A glutamate projecting from a loop marks one edge of the site on this target, a TF-B3 domain-containing protein. Next to it lie an exposed strand and a helix bearing lysines. The binder is a nanobody, and its loops CDR1, CDR2 and CDR3 reach across this surface.

Target sequence: MGVPPLYSETNEIFSKDLSETDVGVRLSFPMKALKVFQFLEGENKMEFEAADGIGKRWIFGLSKRKARHPKPVLSSGWLAYVRAKGLQIKDRFVLYGDLDNLSTKKRFRVRAQRKVRRPIKLFGKEIHVEEVWVDVEELEGLKREVSRSIL

Starting nanobody: QVQLVETGGGLVQTGGSLRLSCKASGRTFDLQNTGWFRQAPGKERDFVAKINWVSDTTTYADSVKGRFTISRDNASNMVYLLMNNLKPEDTAVYYCAAGADPFLRFSDPNNIDYWGQGTQVTVSS

Co-folded model of the target and the binder:
């Protein structure tokens, strides 16, 4: 029997709260995260594939400048992802990875999350408000359920 | 090569507080996670807390959530563990730990690339 996973721990590479520019133009990519990616010699662009929380695969273009300050960004694929997930300013993008034990193949995964406020009630009275990060796909599912109920 | 040096251990009463510090030096730019483990006598080295070196996201073992806070100072490469409301079961040698591989779970001590020498924390009843 293996050790049960720590469900609160992920192999997070990074997470980022999205700025206006991130939502509208391109994702500013953290410099420290570049270490995970190997560009071909002389190339300043590459693509990588990542699976989202519902199993859909996305292909992102990662690029950097050939200058002292590379300023890496995700450009190709990014705005399509933003539109598909309905991402907003201050939503959270998470990149994490794992390793397939059998093939030892590195895999990228992505999550898109929104902070929501939930009241905690006891005997019908609100006693506290908590803020939680929820996958945006989960929120879209709730919207569809509500819309269907109205008609 | 990364070196980790802990300070801040000692003897404290139940309900008390203590702050551990860890100075990371060397090739720290390539680190992915830093954090703390602890080892009580006769037990295995157990995960306590981690902080993501890139995005500062934190994770805690269930037994310390709400009582312990991990933080770091990027400018000084210091990692801190603030321990509040200490209990006798928190008595252990505490180790600073660092890992460079984002595809390995930090909570598994076999995946840790660098260890400090440890600092004793003793919580008396």
């Amino acid at each position: 029997m293996g050790v049960p996973p720590l469900y609160s721990e992920t192999n997070e590479i990074f997470s980022k709260d999205l700025s206006e520019t991130d939502v509208g133009v391109r994702l500013s990519f953290p410099m420290k995260a570049l270490k995970v990616f190997q560009f071909l010699e002389g190339e300043n662009k590459m693509e990588f594939e990542a699976a989202d929380g519902i199993g859909k695969r996305w292909i992102f273009g990662l690029s950097k400048r050939k200058a002292r300050h590379p300023k890496p960004v995700l450009s190709s694929g990014w705005l399509a992802y933003v539109r598909a997930k309905g991402l907003q300013i201050k939503d959270r993008f998470v990149l994490y990875g794992d390793l397939d034990n059998l093939s030892t193949k590195k895999r990228f995964r992505v999550r898109a999350q929104r902070k929501v406020r939930r009241p905690i009630k006891l005997f019908g009275k609100e006693i506290h408000v908590e803020e939680v990060w929820v996958d945006v796909e989960e929120l879209e599912g709730l919207k569809r359920e509500v819309s269907r109920s109205i008609l | 090569q990364v070196q980790l040096v802990e300070t801040g251990g000692g003897l404290v009463q139940t309900g008390g507080s203590l702050r551990l510090s860890c100075k990371a030096s060397g090739r720290t730019f390539d680190l992915q996670n830093t954090g703390w483990f602890r080892q009580a006598p006769g037990k295995e080295r157990d995960f306590v807390a981690k902080i993501n070196w890139v995005s500062d996201t934190t994770t805690y073992a269930d037994s310390v959530k709400g009582r312990f806070t991990i933080s770091r100072d990027n400018a000084s490469n210091m990692v801190y563990l603030l321990m509040n409301n200490l209990k006798p079961e928190d008595t252990a040698v505490y180790y600073c730990a660092a890992g460079a591989d984002p595809f390995l779970r930090f909570s598994d001590p076999n995946n840790i690339d660098y260890w400090g020498q440890g600092t004793q924390v003793t919580v008396s009843s």

All structures and binding outcomes here are computed, not measured. Numbering is sequential along each chain and follows no antibody scheme. Every mutation is made in the template, the best binder so far.

## Mutant 1

Should I expect asparagine 52 to aspartate, serine 55 to histidine and serine 107 to isoleucine to boost binding?

No, expect a steep decline. In the template, CDR2's Asn52 and Ser55 hydrogen-bond to the target strand around Glu12, and CDR3's Ser107 to target Glu9. The mutant cannot be placed reliably. Added negative charge and lost hydroxyls may suit these glutamates poorly.

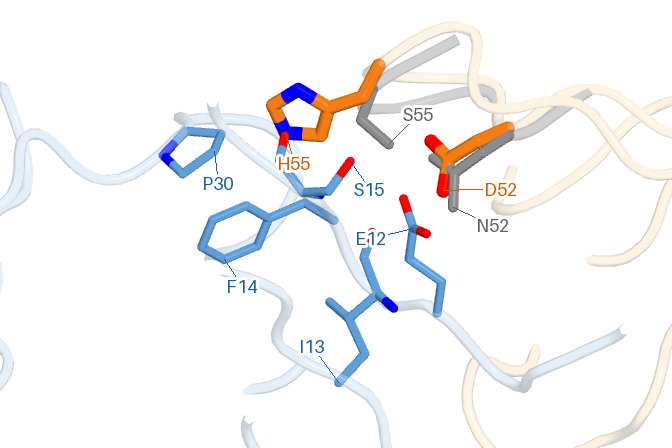
Serine 55 to histidine and asparagine 52 to aspartate are overlaid on the template's pose, old side chains gray and new orange, with target residues including Glu12, Phe14 and Ser15 in blue. Dashes in these pictures mark polar contacts in a single prediction; the description keeps to bonds found in a majority of the models.

## Mutant 2

Would phenylalanine 29 to serine with glutamine 32 to phenylalanine be a step backward?

No, a predicted step forward, and this becomes the template. In CDR1, Ser29 gives up packing against target Lys32 and makes a backbone hydrogen bond to target Lys35. Binder Phe32 trades glutamine's hydrogen bonds for packing against target Ile13, Lys35 and Val36. Covering that largely nonpolar patch plausibly helps, though neither mutation is tested alone.

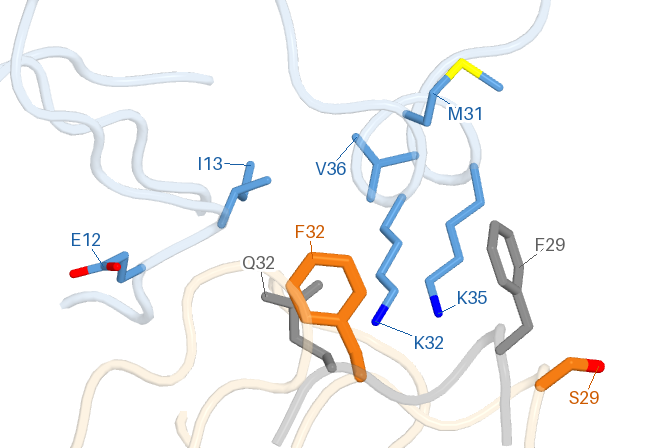
Glutamine 32 to phenylalanine and phenylalanine 29 to serine appear with target Ile13, Lys32, Lys35 and Val36.

## Mutant 3

Is a mutant with phenylalanine 32 to histidine, valine 54 to isoleucine and phenylalanine 103 to tyrosine likely to gain or lose affinity?

It is likely to lose a great deal, and no dependable pose emerges. Both template phenylalanines touch target Ile13 and Val36, while Val54 meets target Phe14. More polar rings may fit these greasy surfaces badly.

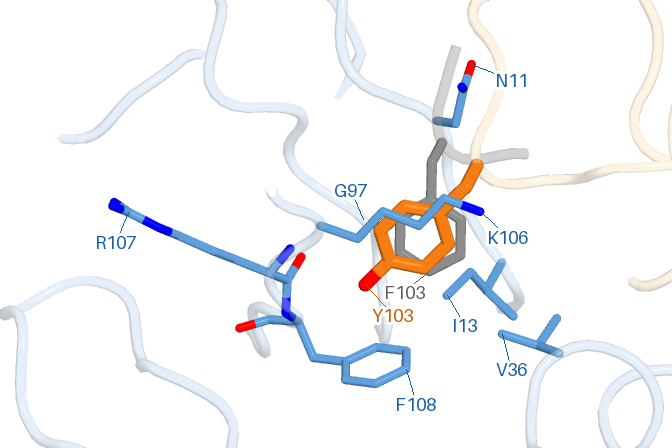
Phenylalanine 103 to tyrosine appears with target Ile13, Val36 and Phe108.

## Mutant 4

Does phenylalanine 32 to glutamine with serine 55 to lysine favour binding or disfavour it?

The pair strongly disfavours predicted binding and leaves the pose uncertain. It removes the CDR1 ring and the hydroxyl that bonds to target Glu12. Since the starting binder accommodates Gln32, the long lysine is a reasonable suspect.

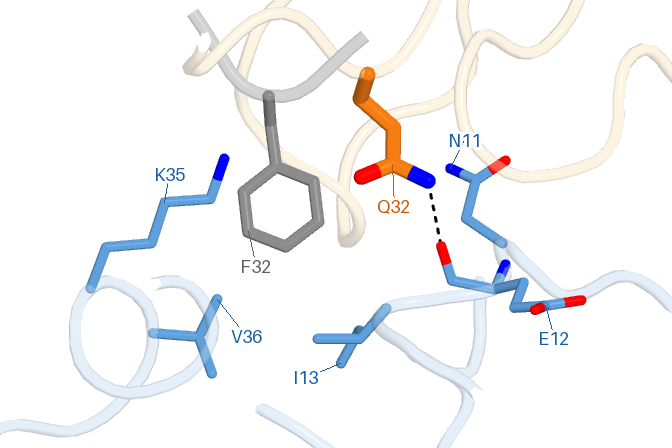
Phenylalanine 32 to glutamine is shown with target Ile13, Lys35 and Val36.

## Mutant 5

Should I expect phenylalanine 103 to tyrosine alone to boost binding?

No, expect a decline. CDR3's Phe103 nestles among target Ile13, Val36, Gly97, Asp98, Leu99, Lys106 and Phe108. Tyrosine gains a hydrogen bond to the backbone of target Arg107 but leaves Ile13, Val36, Asp98 and Leu99. Accommodating the hydroxyl apparently costs the ring its snug fit.

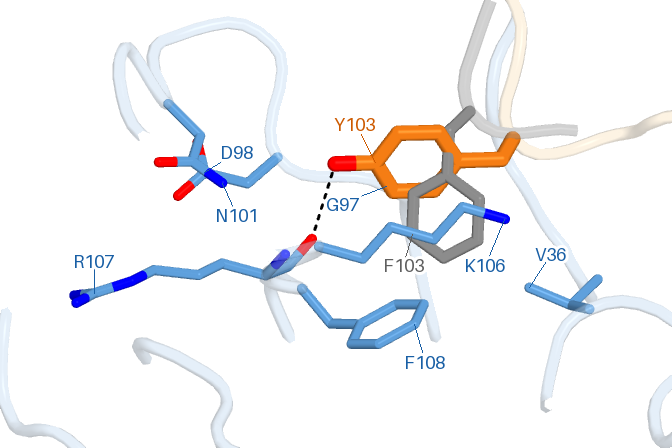
Phenylalanine 103 to tyrosine is shown with target Gly97, Arg107 and Phe108.

## Mutant 6

Would lysine 50 to glycine, aspartate 101 to serine and phenylalanine 106 to glycine be a step backward?

Yes, predicted binding worsens sharply, with no trustworthy pose. Binder Lys50 and the backbone of Phe106 hydrogen-bond to target Asn11 in the template, while Asp101 only grazes target Lys106. The glycines may both remove support and loosen the loops.

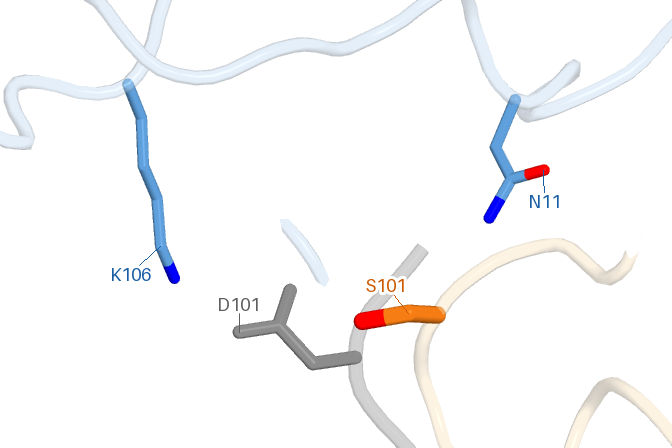
Aspartate 101 to serine is overlaid on the template's pose, with target Asn11 and Lys106.

## Mutant 7

Is phenylalanine 106 to leucine likely to gain or lose affinity?

It is likely to lose affinity. The backbone hydrogen bond to target Asn11 disappears, leucine finds no lasting contact, and binder Leu104 leaves target Leu99. The ring may therefore work indirectly, by holding CDR3 in shape.

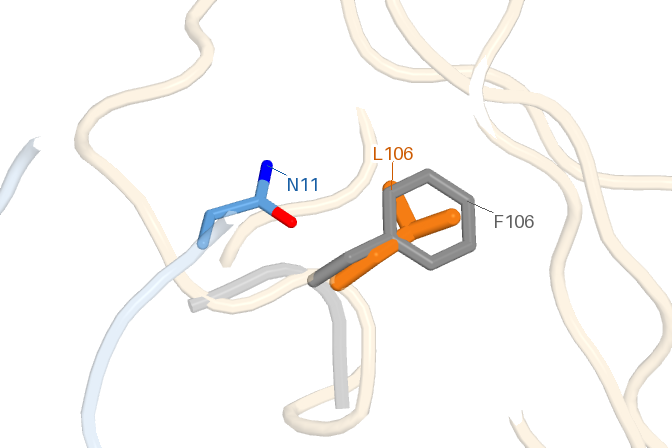
Phenylalanine 106 to leucine appears with target Asn11.

## Mutant 8

Do aspartate 30 to tyrosine, phenylalanine 103 to lysine and arginine 105 to leucine favour binding or disfavour it?

They heavily disfavour modelled binding, and the pose is unresolved. In the template, Asp30 merely brushes target Lys35, and Arg105 rests against target Glu9. Putting a charge into Phe103's mostly nonpolar pocket, beside target Lys106, could be especially costly.

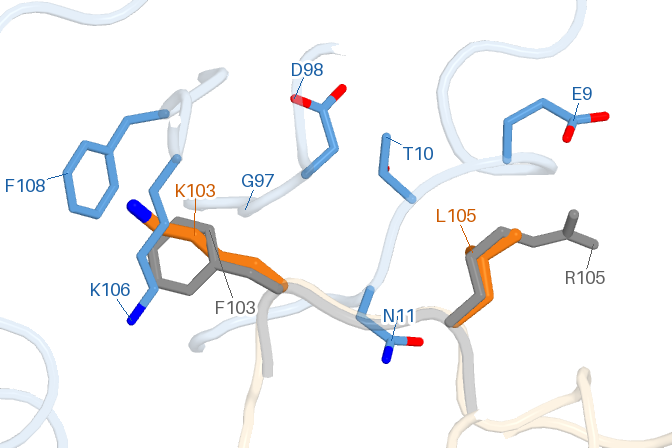
Phenylalanine 103 to lysine and arginine 105 to leucine are overlaid on the template's pose, with target Glu9, Lys106 and Phe108.

## Mutant 9

Should I expect leucine 104 to proline to boost binding?

No, expect little change, so the template stays. Proline keeps this CDR3 position against target Leu99 but loses a backbone hydrogen bond to target Asn11. New contacts elsewhere, including binder Lys50 with the backbone of target Thr10, may compensate.

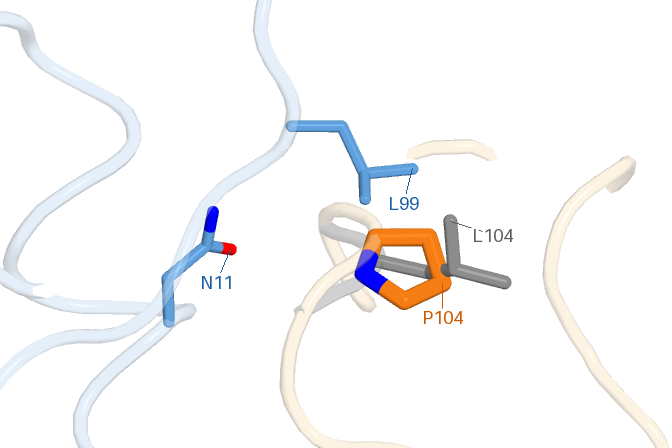
Leucine 104 to proline appears with target Asn11 and Leu99.

## Mutant 10

Would asparagine 52 to glycine be a step backward?

Yes, predicted binding worsens greatly. Asn52 hydrogen-bonds to the backbone of target Glu12 and Ile13, whereas glycine holds nothing steadily. Binder Ser55 also loses its bond to target Ser15, and new CDR1 contacts do not make up the difference. The amide seems to pin CDR2 to the strand.

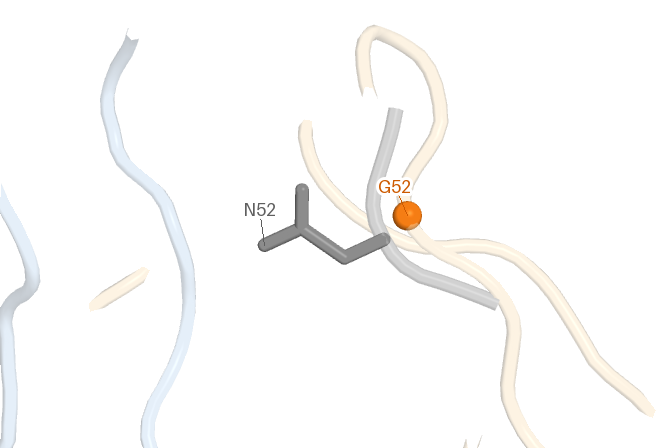
Asparagine 52 to glycine is shown with the old binder laid onto the new pose.

## Mutant 11

Is serine 55 to threonine likely to gain or lose affinity?

A loss is likely. Serine hydrogen-bonds to target Glu12 and the backbone of Ser15, but threonine only leans against them, and binder Asn52 loses its bond to target Ile13. The extra methyl probably disturbs the hydroxyl's alignment.

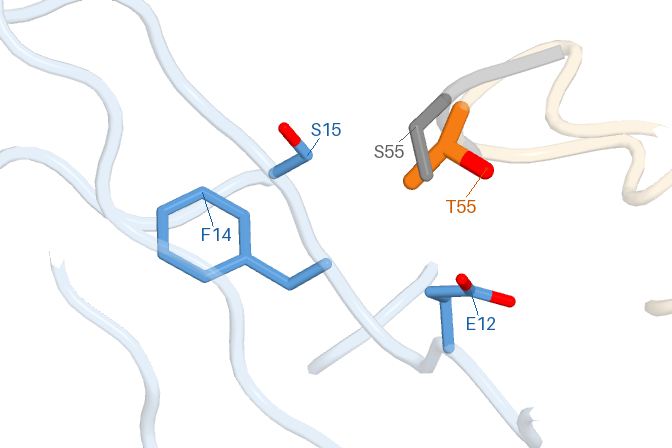
Serine 55 to threonine appears with target Glu12, Phe14 and Ser15, the old binder laid onto the new pose.

## Mutant 12

Do asparagine 52 to arginine, proline 102 to phenylalanine and leucine 104 to asparagine favour binding or disfavour it?

Together they strongly disfavour predicted binding, and no convincing complex forms. In the template, Pro102 touches target Ile13 and Val36, and Leu104 touches target Leu99. Losing Asn52's grip on the strand could suffice, as mutant 10 suggests, so the other mutations cannot be judged here.

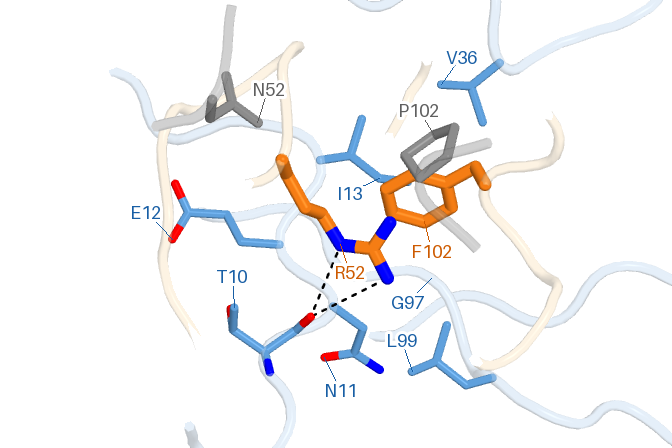
Proline 102 to phenylalanine and asparagine 52 to arginine appear with target Asn11, Glu12, Ile13 and Val36.

## Mutant 13

Should I expect serine 55 to arginine, aspartate 101 to glutamate and phenylalanine 106 to aspartate to boost binding?

No, expect a large decline, with no settled pose. Binder Ser55, beside target Glu12, and Phe106, beside target Asn11, respond poorly even to conservative mutations, so charged replacements plausibly disturb them more. The effect at peripheral Asp101 is unknown.

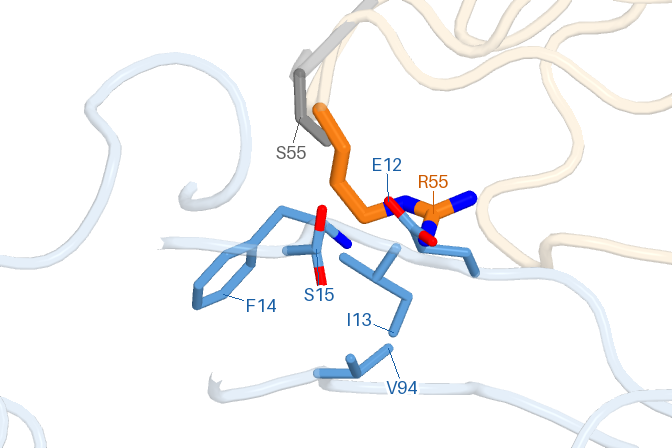
Serine 55 to arginine is overlaid on the template's pose, with target Glu12, Phe14 and Ser15.

## Mutant 14

Would valine 54 to isoleucine with phenylalanine 103 to tyrosine be a step backward?

Yes, computed binding worsens. CDR2's Ile54 exchanges target Pro30 for Ile13 and Ala33, while Tyr103 again loses part of its pocket. Mutant 3 differs only by its His32 and fares much worse, which points to histidine as an added liability there.

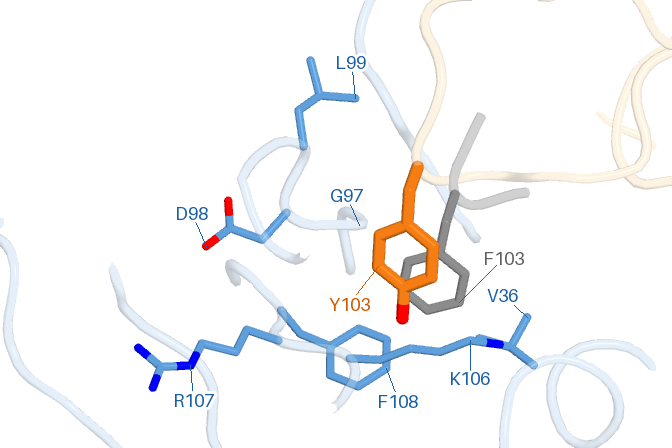
Phenylalanine 103 to tyrosine appears with target Gly97, Lys106 and Phe108.

## Mutant 15

Is phenylalanine 32 to glutamate with asparagine 33 to histidine likely to gain or lose affinity?

A heavy loss is likely, and the binder's placement becomes unclear. Template Asn33 hardly reaches target Asn11. Glutamate could in principle pair with target Lys35, but it is probably a poor substitute for a ring over target Ile13 and Val36.

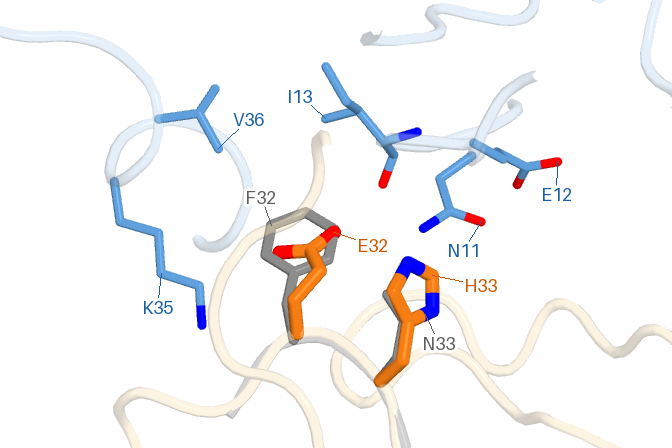
Phenylalanine 32 to glutamate and asparagine 33 to histidine are overlaid on the template's pose, with target Asn11, Ile13, Lys35 and Val36.

## Mutant 16

Does proline 102 to phenylalanine alone favour binding or disfavour it?

It favours predicted binding and becomes the template. In CDR3, Phe102 keeps proline's contacts with target Ile13 and Val36 and adds packing and a backbone hydrogen bond to target Asn11. Binder Phe32 withdraws from Ile13 and Val36 as binder Val54 moves in. A larger ring and a less constrained backbone plausibly explain the gain, which the accompanying mutations mask in mutant 12.

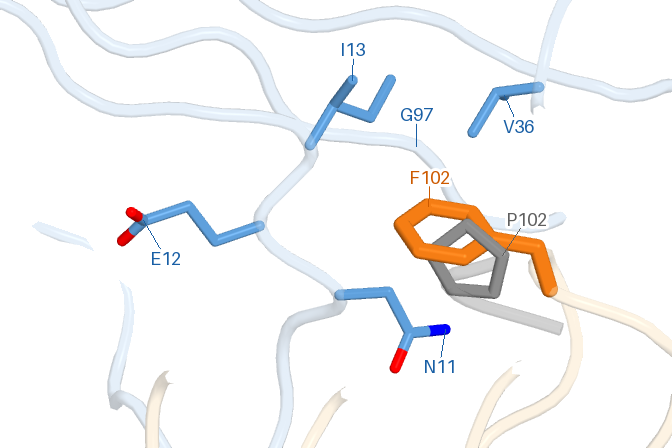
Proline 102 to phenylalanine appears with target Asn11, Ile13 and Val36.

## Mutant 17

Should I expect phenylalanine 32 to glutamine with asparagine 52 to histidine to boost binding?

No, expect a severe decline, without a reliable pose. The template's Phe32 now lies against target Lys35, and Asn52 still bonds to the backbone of target Glu12. Histidine may fail to reproduce the amide's geometry, although its effect is not isolated.

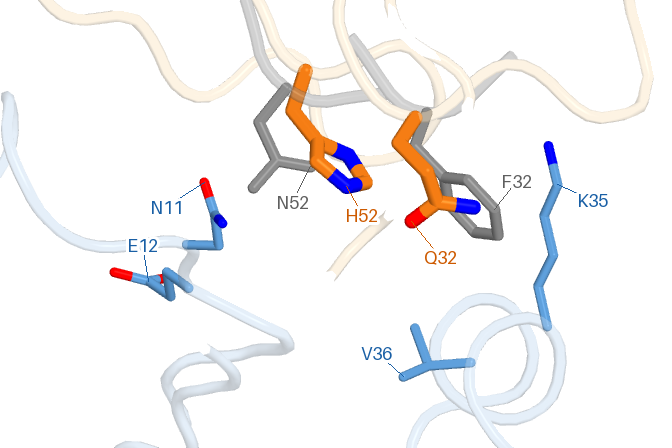
Asparagine 52 to histidine and phenylalanine 32 to glutamine are overlaid on the template's pose, with target Glu12 and Lys35.

## Mutant 18

Would asparagine 33 to glutamine, tryptophan 53 to glutamate and glycine 99 to leucine be a step backward?

No, a predicted step forward, and all three are kept. Where Trp53 only skims target Lys32, Glu53 makes a backbone hydrogen bond to it and brings a complementary charge nearby. Binder Gln33 scarcely meets the target, and binder Leu99 has no stable contact, so contacts do not explain their roles. Elsewhere, Lys50 gains a salt bridge to target Glu9 and Phe102 reaches target Gly97. The credit belongs to the set.

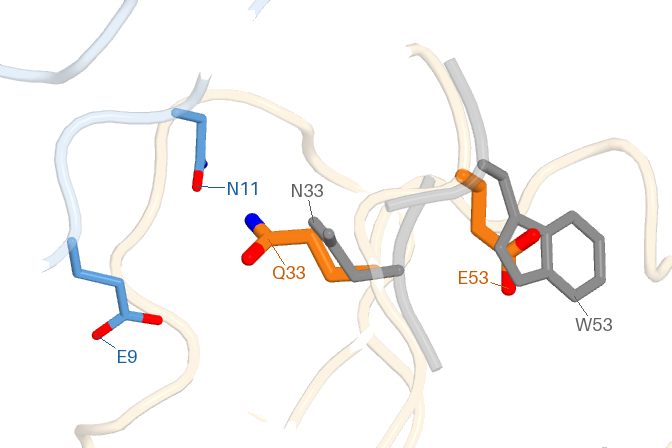
Tryptophan 53 to glutamate and asparagine 33 to glutamine appear with target Glu9 and Asn11.

## What the target wants

Mutant 18 is the best design overall, with far better predicted binding than the start. It also carries the mutations of mutants 2 and 16.

Final sequence: QVQLVETGGGLVQTGGSLRLSCKASGRTSDLFQTGWFRQAPGKERDFVAKINEVSDTTTYADSVKGRFTISRDNASNMVYLLMNNLKPEDTAVYYCAALADFFLRFSDPNNIDYWGQGTQVTVSS

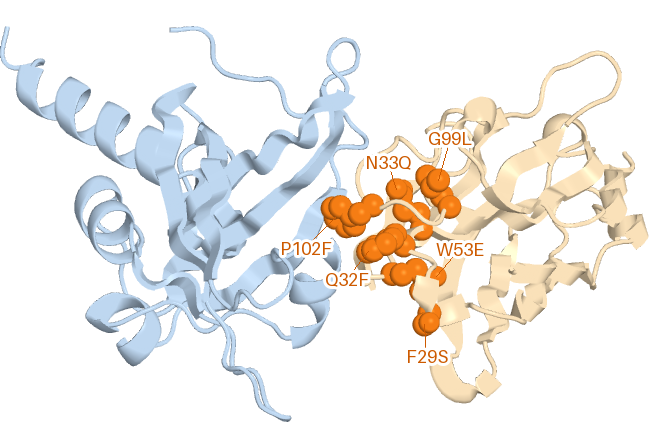
The final complex shows the target in pale blue and the binder in pale orange, with side chains that differ from the start as orange spheres.

The predictions favour phenylalanines at binder positions 102 and 103, covering the target surface formed by Ile13, Val36, Gly97 and Phe108. They also favour Phe106, perhaps as a loop support, and Phe32 against target Lys35, introduced together with Ser29. Binder position 104 accepts leucine or proline.

Along the target strand, they favour small, well-aligned hydrogen-bonding groups, namely binder Asn52 and Ser55. Around the rim, the best model pairs binder Lys50 and Ser107 with target Glu9, and binder Glu53 and Asp56 with target Lys32.

The predictions argue against removing the amide at binder position 52, enlarging position 55, or putting polar or charged side chains at 32 and 103. Even mild swaps, such as serine 55 to threonine, phenylalanine 103 to tyrosine and phenylalanine 106 to leucine, are expected to weaken binding.